Scientist: The target is shikimate kinase from Lachnospiraceae: MQIYLIGFMGTGKTSTGEALSKLTGRELFDTDDLIVSQERKSITEIFKESGEEGFREIETGVFKKLSEKQGNSIISCGGGAPLREKNVSYMKKNGTVVRLTATAETVYDRVKGDTLRPLLQAKDPLERIKTLMNQREEAYSAAADITVETDDKTPEEVAAIICESLTK

The starting design is an 86-residue minibinder: MPTEEERLREALREAERRYRARPTKESGIALLLALIDVLEHRGKTNRLVDSIFEDAMDLNKKGGASPAEFERLRAYYEILQEIYRQ

The two are predicted to dock like this:
Amino acid sequence: MQIYLIGFMGTGKTSTGEALSKLTGRELFDTDDLIVSQERKSITEIFKESGEEGFREIETGVFKKLSEKQGNSIISCGGGAPLREKNVSYMKKNGTVVRLTATAETVYDRVKGDTLRPLLQAKDPLERIKTLMNQREEAYSAAADITVETDDKTPEEVAAIICESLTK
Amino acid sequence: MPTEEERLREALREAERRYRARPTKESGIALLLALIDVLEHRGKTNRLVDSIFEDAMDLNKKGGASPAEFERLRAYYEILQEIYRQ
């Protein structure tokens, strides 16, 4: 039974995935890394050659292959993956979908750098983060079997919560 | 009194000048964000633009810039510019 981690940028999918891997002994895979390995091209090369739709078809193919495996890996999913219902269908075929959440303010604090803000001349990225999070809320909520808030928690604490939820 | 579009385009030109003068990860990200702001105002955002925004912001949370990160930012800029020209 796979564990699929989904969530918006800055919710800690990578660090939680690493902590969960250490805690459970499960191997961790990142879907973008799987795409790069399969295609032998960078993500940006794929976008330039095939556009977003071409990238999404390749991504769906990766989820299809993952759904055909018997195993207990941890899969860190790209942020756009749950927006495609077919991808979620593959995830649920052989796994549990765990959504990581954080407030828009927490996400922004995690992704902004010390030196970026003085260079911004027009709009604050926080508002775009809020807009994107709102746009994705329905899809992420529908995909999730388990939701874990990451605000004010360490990756180890989040991983422990995930493990507890899976054994109930 | 400048329009919102004029304000956003002026911010874009300033971000271009800053990046050209001092190409860093932060000035590259600021340039991408300024271009995305113009695209949003013109109603030209889509999932690709949104994905570029996410990845660019995620790159910012890490310190320093590798040559690969600079190439990624350059590729994003080219993609966004193609959308902008349409």
């Amino acid at each position: 039974m796979q564990i699929y981690l989904i969530g918006f940028m800055g919710t800690g999918k990578t660090s939680t995935g690493e902590a969960l891997s250490k805690l459970t002994g499960r191997e961790l895979f990142d879907t973008d890394d799987l795409i790069v390995s399969q295609e032998r091209k960078s993500i940006t090369e794929i976008f330039k050659e095939s556009g977003e739709e071409g990238f999404r078809e390749i991504e769906t193919g990766v989820f299809k292959k993952l759904s055909e495996k018997q195993g207990n890996s941890i899969i860190s999913c790209g942020g756009g993956a749950p927006l495609r219902e077919k991808n979620v269908s593959y995830m649920k075929k052989n796994g549990t979908v765990v959504r990581l959440t954080a407030t828009a303010e927490t996400v922004y604090d995690r992704v902004k750098g010390d030196t970026l803000r003085p260079l911004l001349q027009a709009k604050d990225p926080l508002e775009r983060i809020k807009t994107l999070m709102n746009q994705r809320e329905e899809a992420y909520s529908a995909a999730a079997d388990i939701t874990v808030e990451t605000d004010d928690k360490t990756p180890e604490e989040v991983a422990a919560i995930i493990c507890e939820s899976l054994t109930k | 009194m400048p329009t919102e579009e004029e304000r956003l385009r002026e911010a874009l030109r300033e971000a271009e000048r800053r990046y050209r003068a001092r190409p860093t990860k932060e000035s590259g990200i600021a340039l991408l964000l300024a271009l995305i702001d113009v695209l949003e105002h013109r109603g030209k955002t889509n999932r690709l633009v949104d994905s570029i925004f996410e990845d660019a912001m995620d790159l910012n949370k890490k310190g320093g810039a590798s040559p690969a990160e600079f190439e990624r930012l350059r590729a994003y800029y080219e993609i966004l510019q193609e959308i902008y020209r349409q």

Where does it sit?

Colleague: Binder helix 3 lies across target Met9, Val111, Pro125 and Leu132. Helix 2 meets the target from Thr115 to Arg128, helix 1 touches its Gln121 and Lys123, and helix 4 reaches its Thr44 and Lys48. All structures and binding outcomes here are computed, not measured.

Scientist: The best design so far is our reference. What does isoleucine 79 to serine do to it?

Colleague: The variant is predicted to bind far worse. Ile79, on helix 4, rests against target Lys48, and with serine the binder cannot be placed reliably. A small polar group probably cannot replace that nonpolar packing.

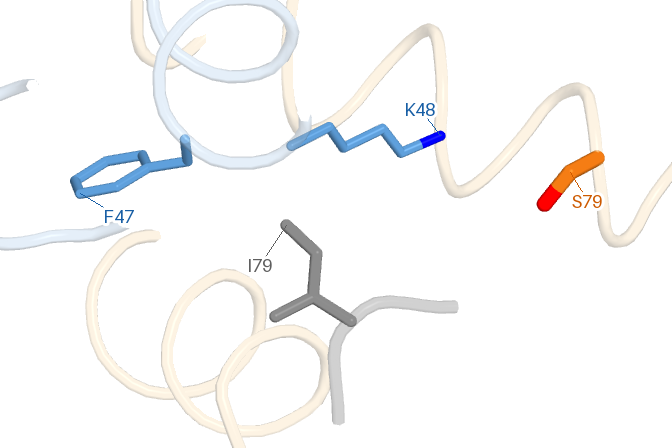
Isoleucine 79 to serine, overlaid on the earlier pose near target Phe47 and Lys48, with the old side chain gray, the new orange and target residues blue. Each close-up shows one of several predicted models, with close polar atoms joined by dashes; the text goes by what most predictions agree on, which may be fewer bonds.

Scientist: And isoleucine 29 to phenylalanine?

Colleague: Predicted binding is much worse. Either residue on helix 2 touches target Leu116, but binder Asn60 loses its contact there, and binder Glu26 its hydrogen bond to target Thr115. The ring may crowd its neighbours.

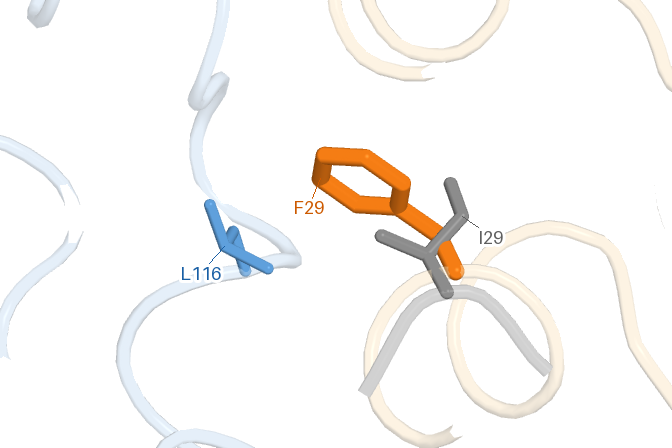
Isoleucine 29 to phenylalanine, beside target Leu116.

Scientist: What about methionine 57 to glutamate?

Colleague: It is predicted to bind far worse. Met57 extends from helix 3 among target Met9, Val111 and Pro125, whereas the variant has no dependable pose. Burying a charge in that greasy patch is probably costly.

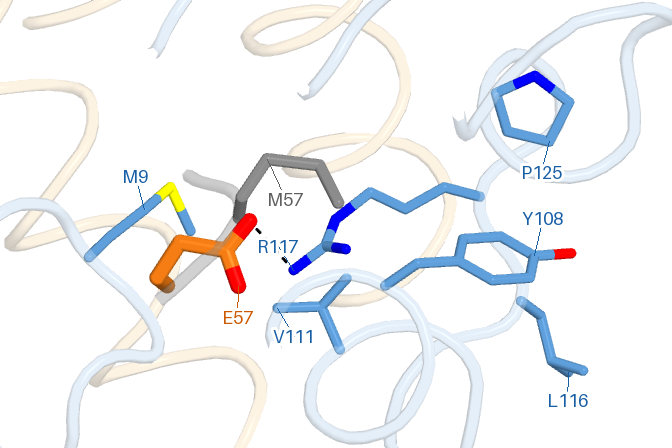
Methionine 57 to glutamate, with target residues including Met9, Val111 and Pro125.

Scientist: How does alanine 30 to tyrosine fare?

Colleague: Far worse, by prediction. Ala30, on helix 2, lies against target Leu119, and tyrosine leaves the binder's placement uncertain. There may be room only for something small.

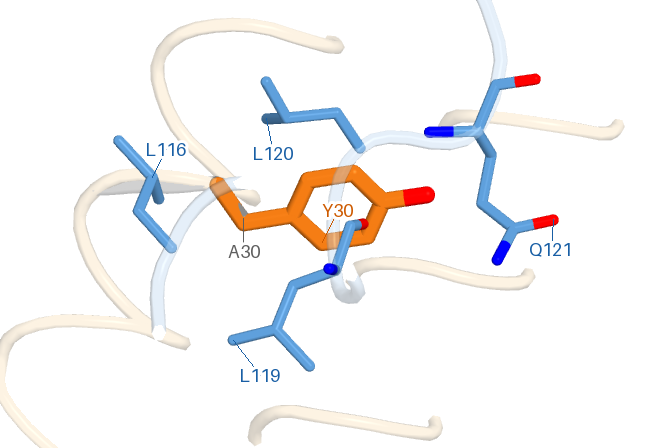
Alanine 30 to tyrosine, overlaid on the earlier pose near target Leu116, Leu119, Leu120 and Gln121.

Scientist: What happens with serine 51 to tyrosine?

Colleague: This design is predicted to bind better and becomes the reference. The helix 3 position trades a hydrogen bond to target Arg56 for packing against target Ile43 and Phe47. Binder Arg47 gains contact with target Arg56 and Gly80, and binder Ala11 with target Ala122, though binder Leu48 loses its backbone hydrogen bond to target Glu52. The ring seems to cover nonpolar surface beyond serine's reach.

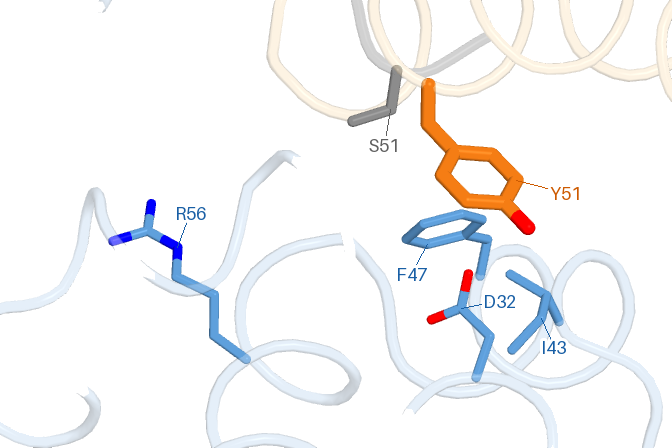
Serine 51 to tyrosine, among target Asp32, Ile43, Phe47 and Arg56.

Scientist: With Tyr51 in place, what about isoleucine 36 to glutamine?

Colleague: Binding is predicted to be worse. Ile36, on helix 2, leans on target Arg128, which glutamine only grazes. Arginine's hydrocarbon stem may prefer a nonpolar neighbour.

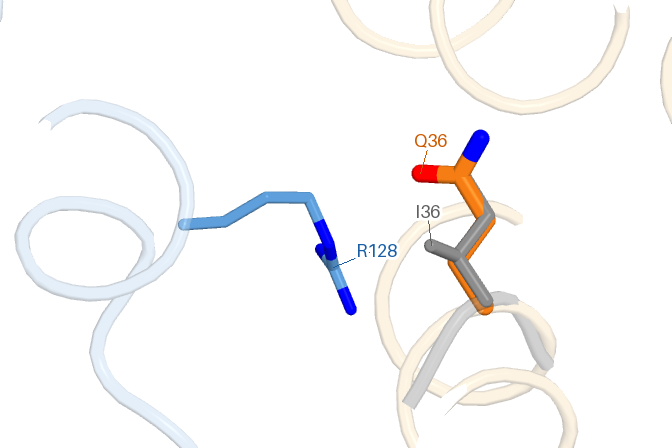
Isoleucine 36 to glutamine, beside target Arg128.

Scientist: And asparagine 60 to tryptophan?

Colleague: That is predicted to bind much worse. From helix 3, Asn60 hydrogen-bonds to the backbone of target Val111 and Lys112. Tryptophan spreads over target Lys112, Gly113, Thr115 and Leu116 without those bonds, and binder Glu26 loses its bond to Thr115. Extra surface apparently cannot replace a well-placed amide.

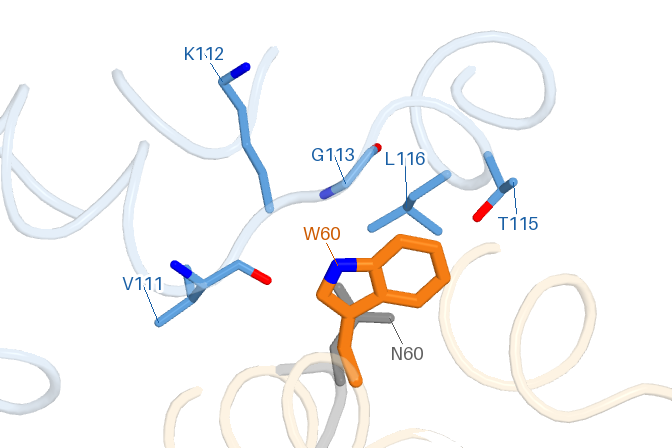
Asparagine 60 to tryptophan, with target Val111, Lys112, Gly113, Thr115 and Leu116.

Scientist: What does aspartate 37 to asparagine do?

Colleague: Predicted binding is about the same, so Asp37 stays. This helix 2 position still touches target Lys123, but gives up a hydrogen bond to its backbone and a salt bridge to target Arg128. The charge looks dispensable, perhaps because binder Glu40 also pairs with Arg128.

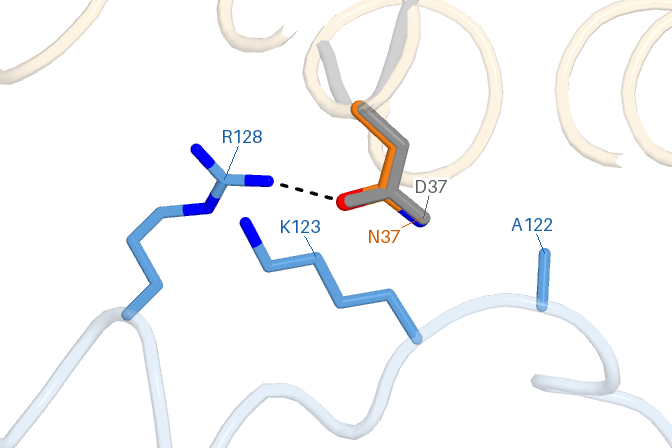
Aspartate 37 to asparagine, near target Ala122, Lys123 and Arg128.

Scientist: How about glutamate 4 to aspartate?

Colleague: The prediction is worse binding. Glu4, on helix 1, only brushes target Lys123, and the shorter aspartate makes no consistent contact. Distant contacts also go, including binder Glu54 with target Phe8, but so faint a local change doesn't explain the result.

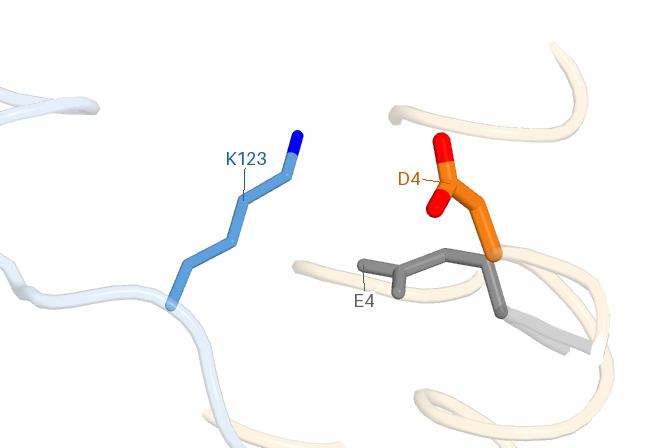
Glutamate 4 to aspartate, near target Lys123.

Scientist: And aspartate 50 to leucine?

Colleague: The variant is predicted to bind far worse. Asp50, on helix 3, sits against target Leu132, which might seem to invite leucine, yet no trustworthy pose emerges. The nearby target arginines may favor an acid.

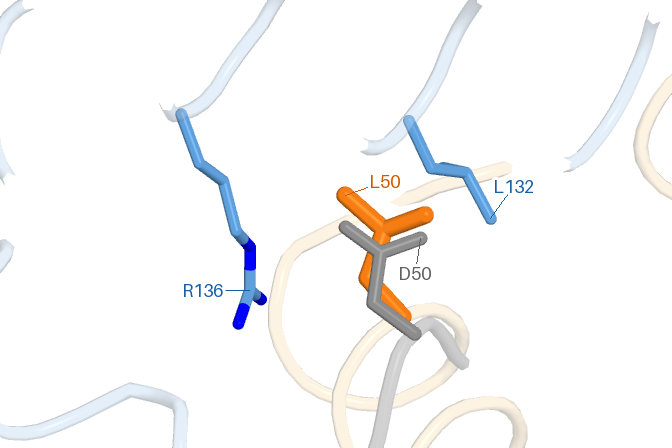
Aspartate 50 to leucine, with target Leu132 and Arg136.

Scientist: What comes of arginine 47 to tyrosine?

Colleague: It is predicted to bind better, and the edit joins the reference. Arg47, on helix 3, forms a salt bridge with target Glu59 but sits near the like charge of target Arg56. Tyrosine hydrogen-bonds to Glu59, keeps the packing on target Glu52, Arg56 and Gly80, and adds target Phe55 and a backbone hydrogen bond with Glu52. Binder Asn46 and Leu48 also gain packing on Glu52. Less repulsion and a closer fit plausibly both help.

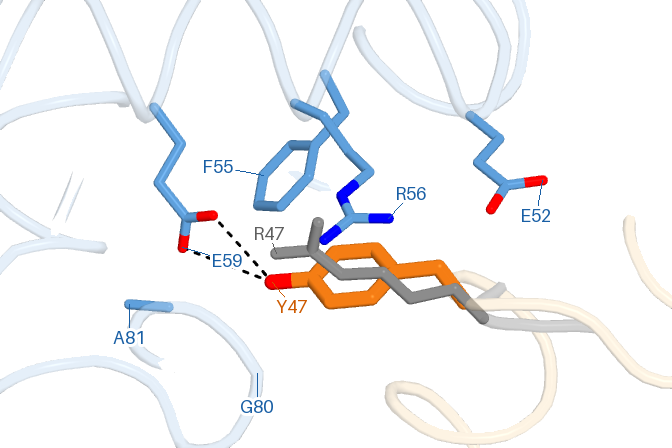
Arginine 47 to tyrosine, among target Glu52, Phe55, Arg56, Glu59, Gly80 and Ala81.

Scientist: On that reference, what about glutamate 40 to aspartate?

Colleague: Predicted binding hardly moves, and Glu40 remains. From helix 2 it forms salt bridges with target Lys123 and Arg128, while the shorter aspartate reaches only Arg128. The lysine pairing seems to add little.

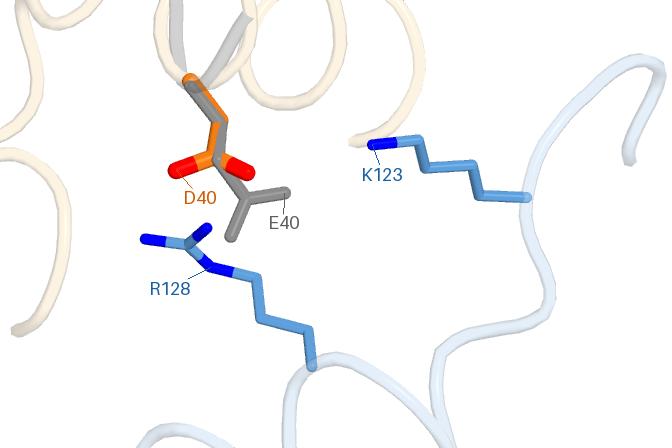
Glutamate 40 to aspartate, with target Lys123 and Arg128.

Scientist: And lysine 61 to alanine?

Colleague: Better binding is predicted, so Ala61 is carried forward. This helix 3 position keeps its contact with target Val111 and gains a backbone hydrogen bond with target Lys112. Binder Arg18 now bonds to the backbone of target Leu119, binder Leu33 meets target Leu120, and binder Asn60 replaces Glu26 as the partner of target Thr115. Removing a long, charged side chain may let this stretch of target settle closer.

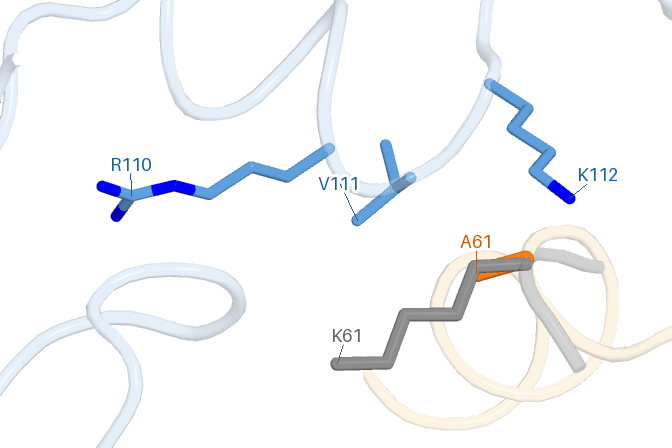
Lysine 61 to alanine, beside target Arg110, Val111 and Lys112.

Scientist: What does aspartate 50 to leucine do in this background?

Colleague: It is predicted to bind worse. Here Asp50 has a salt bridge with target Arg128 besides touching target Leu132. Leucine loses the bridge and merely skims target Leu132 and Arg136. As in the earlier round, an acid appears to suit these surroundings.

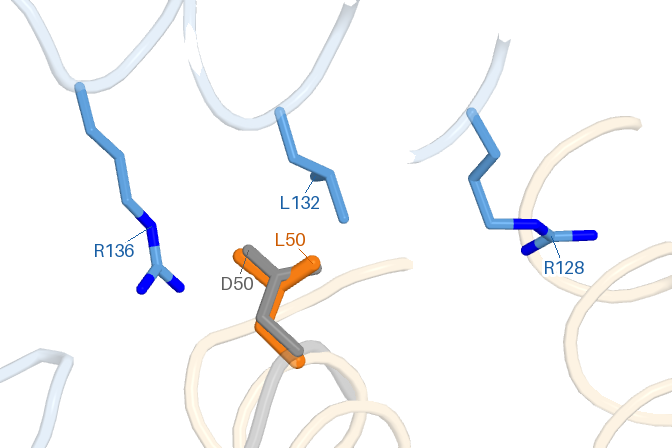
Aspartate 50 to leucine, with target Arg128, Leu132 and Arg136.

Scientist: How does glutamate 14 to isoleucine compare?

Colleague: The two are predicted to bind about equally, leaving the reference unchanged. Both reach from helix 1 to target Gln121, so that contact seems not to need a charge. Meanwhile, target Arg128 swaps a salt bridge from binder Asp50 to Asp37.

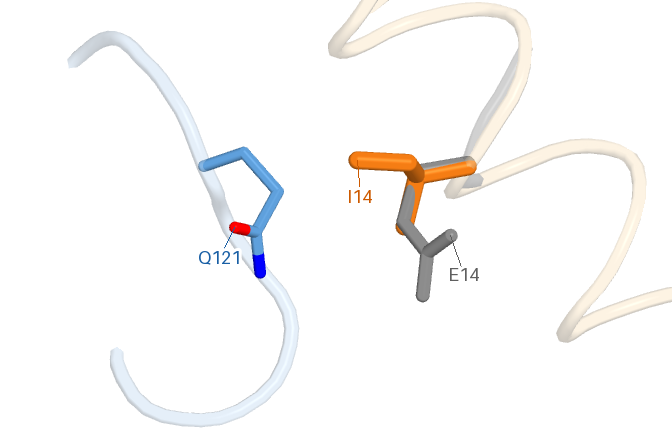
Glutamate 14 to isoleucine, beside target Gln121.

Scientist: And alanine 75 to glutamate?

Colleague: Predicted binding is essentially unchanged, and the edit is not kept. Ala75, on helix 4, touches target Thr44. Glutamate adds a hydrogen bond to it and a salt bridge with target Lys48, but the cost of shedding water may cancel the gain.

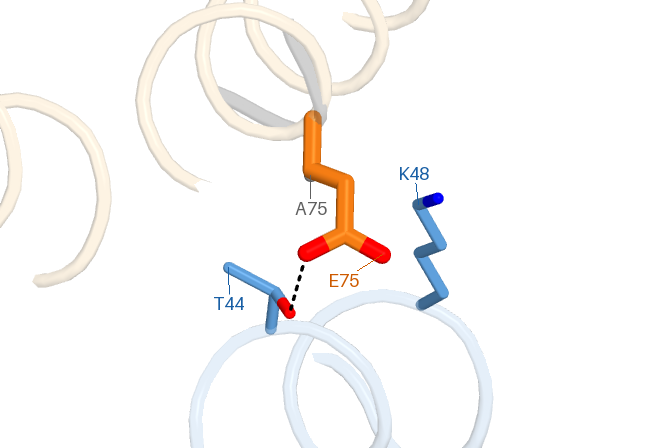
Alanine 75 to glutamate, with target Thr44 and Lys48.

Scientist: Which design is best overall?

Colleague: The one combining serine 51 to tyrosine, arginine 47 to tyrosine and lysine 61 to alanine. Its modelled interface is confident, and it is predicted to bind far better than the start: MPTEEERLREALREAERRYRARPTKESGIALLLALIDVLEHRGKTNYLVDYIFEDAMDLNAKGGASPAEFERLRAYYEILQEIYRQ

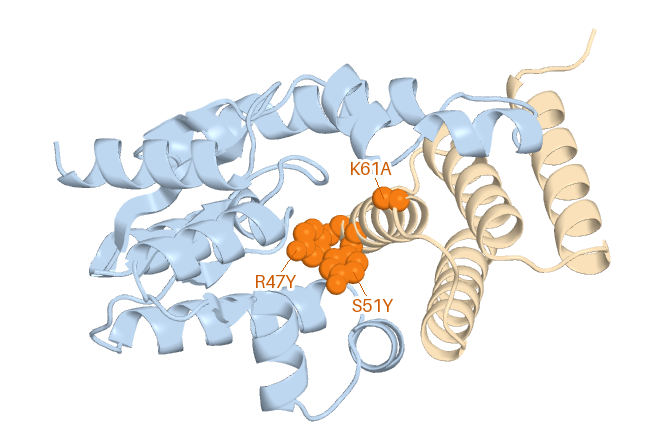
The final complex, with the target pale blue, the binder pale orange and side chains that differ from the start as orange spheres.

Scientist: So what does this target want from a binder?

Colleague: The predictions favor an interface built around helix 3. Binder Tyr47 and Tyr51 combine ring packing near target Phe55 with hydrogen bonds, to target Glu59 and Asp32 respectively in the final model. Nonpolar Met57 covers the patch around target Met9, alongside binder Phe53 and Glu54, which no round tests. The binder also does best with an acid at 50, an amide that bonds to target backbone at 60, and a small residue at 61.

On the binder's flanks, the predictions favor isoleucine at 29, 36 and 79, alanine at 30 and, less explicably, glutamate at 4, while 14, 37, 40 and 75 tolerate the edits tried. They disfavor bulky rings at 29, 30 and 60, a negative charge at 57, polar replacements at 36 and 79, and leucine at 50.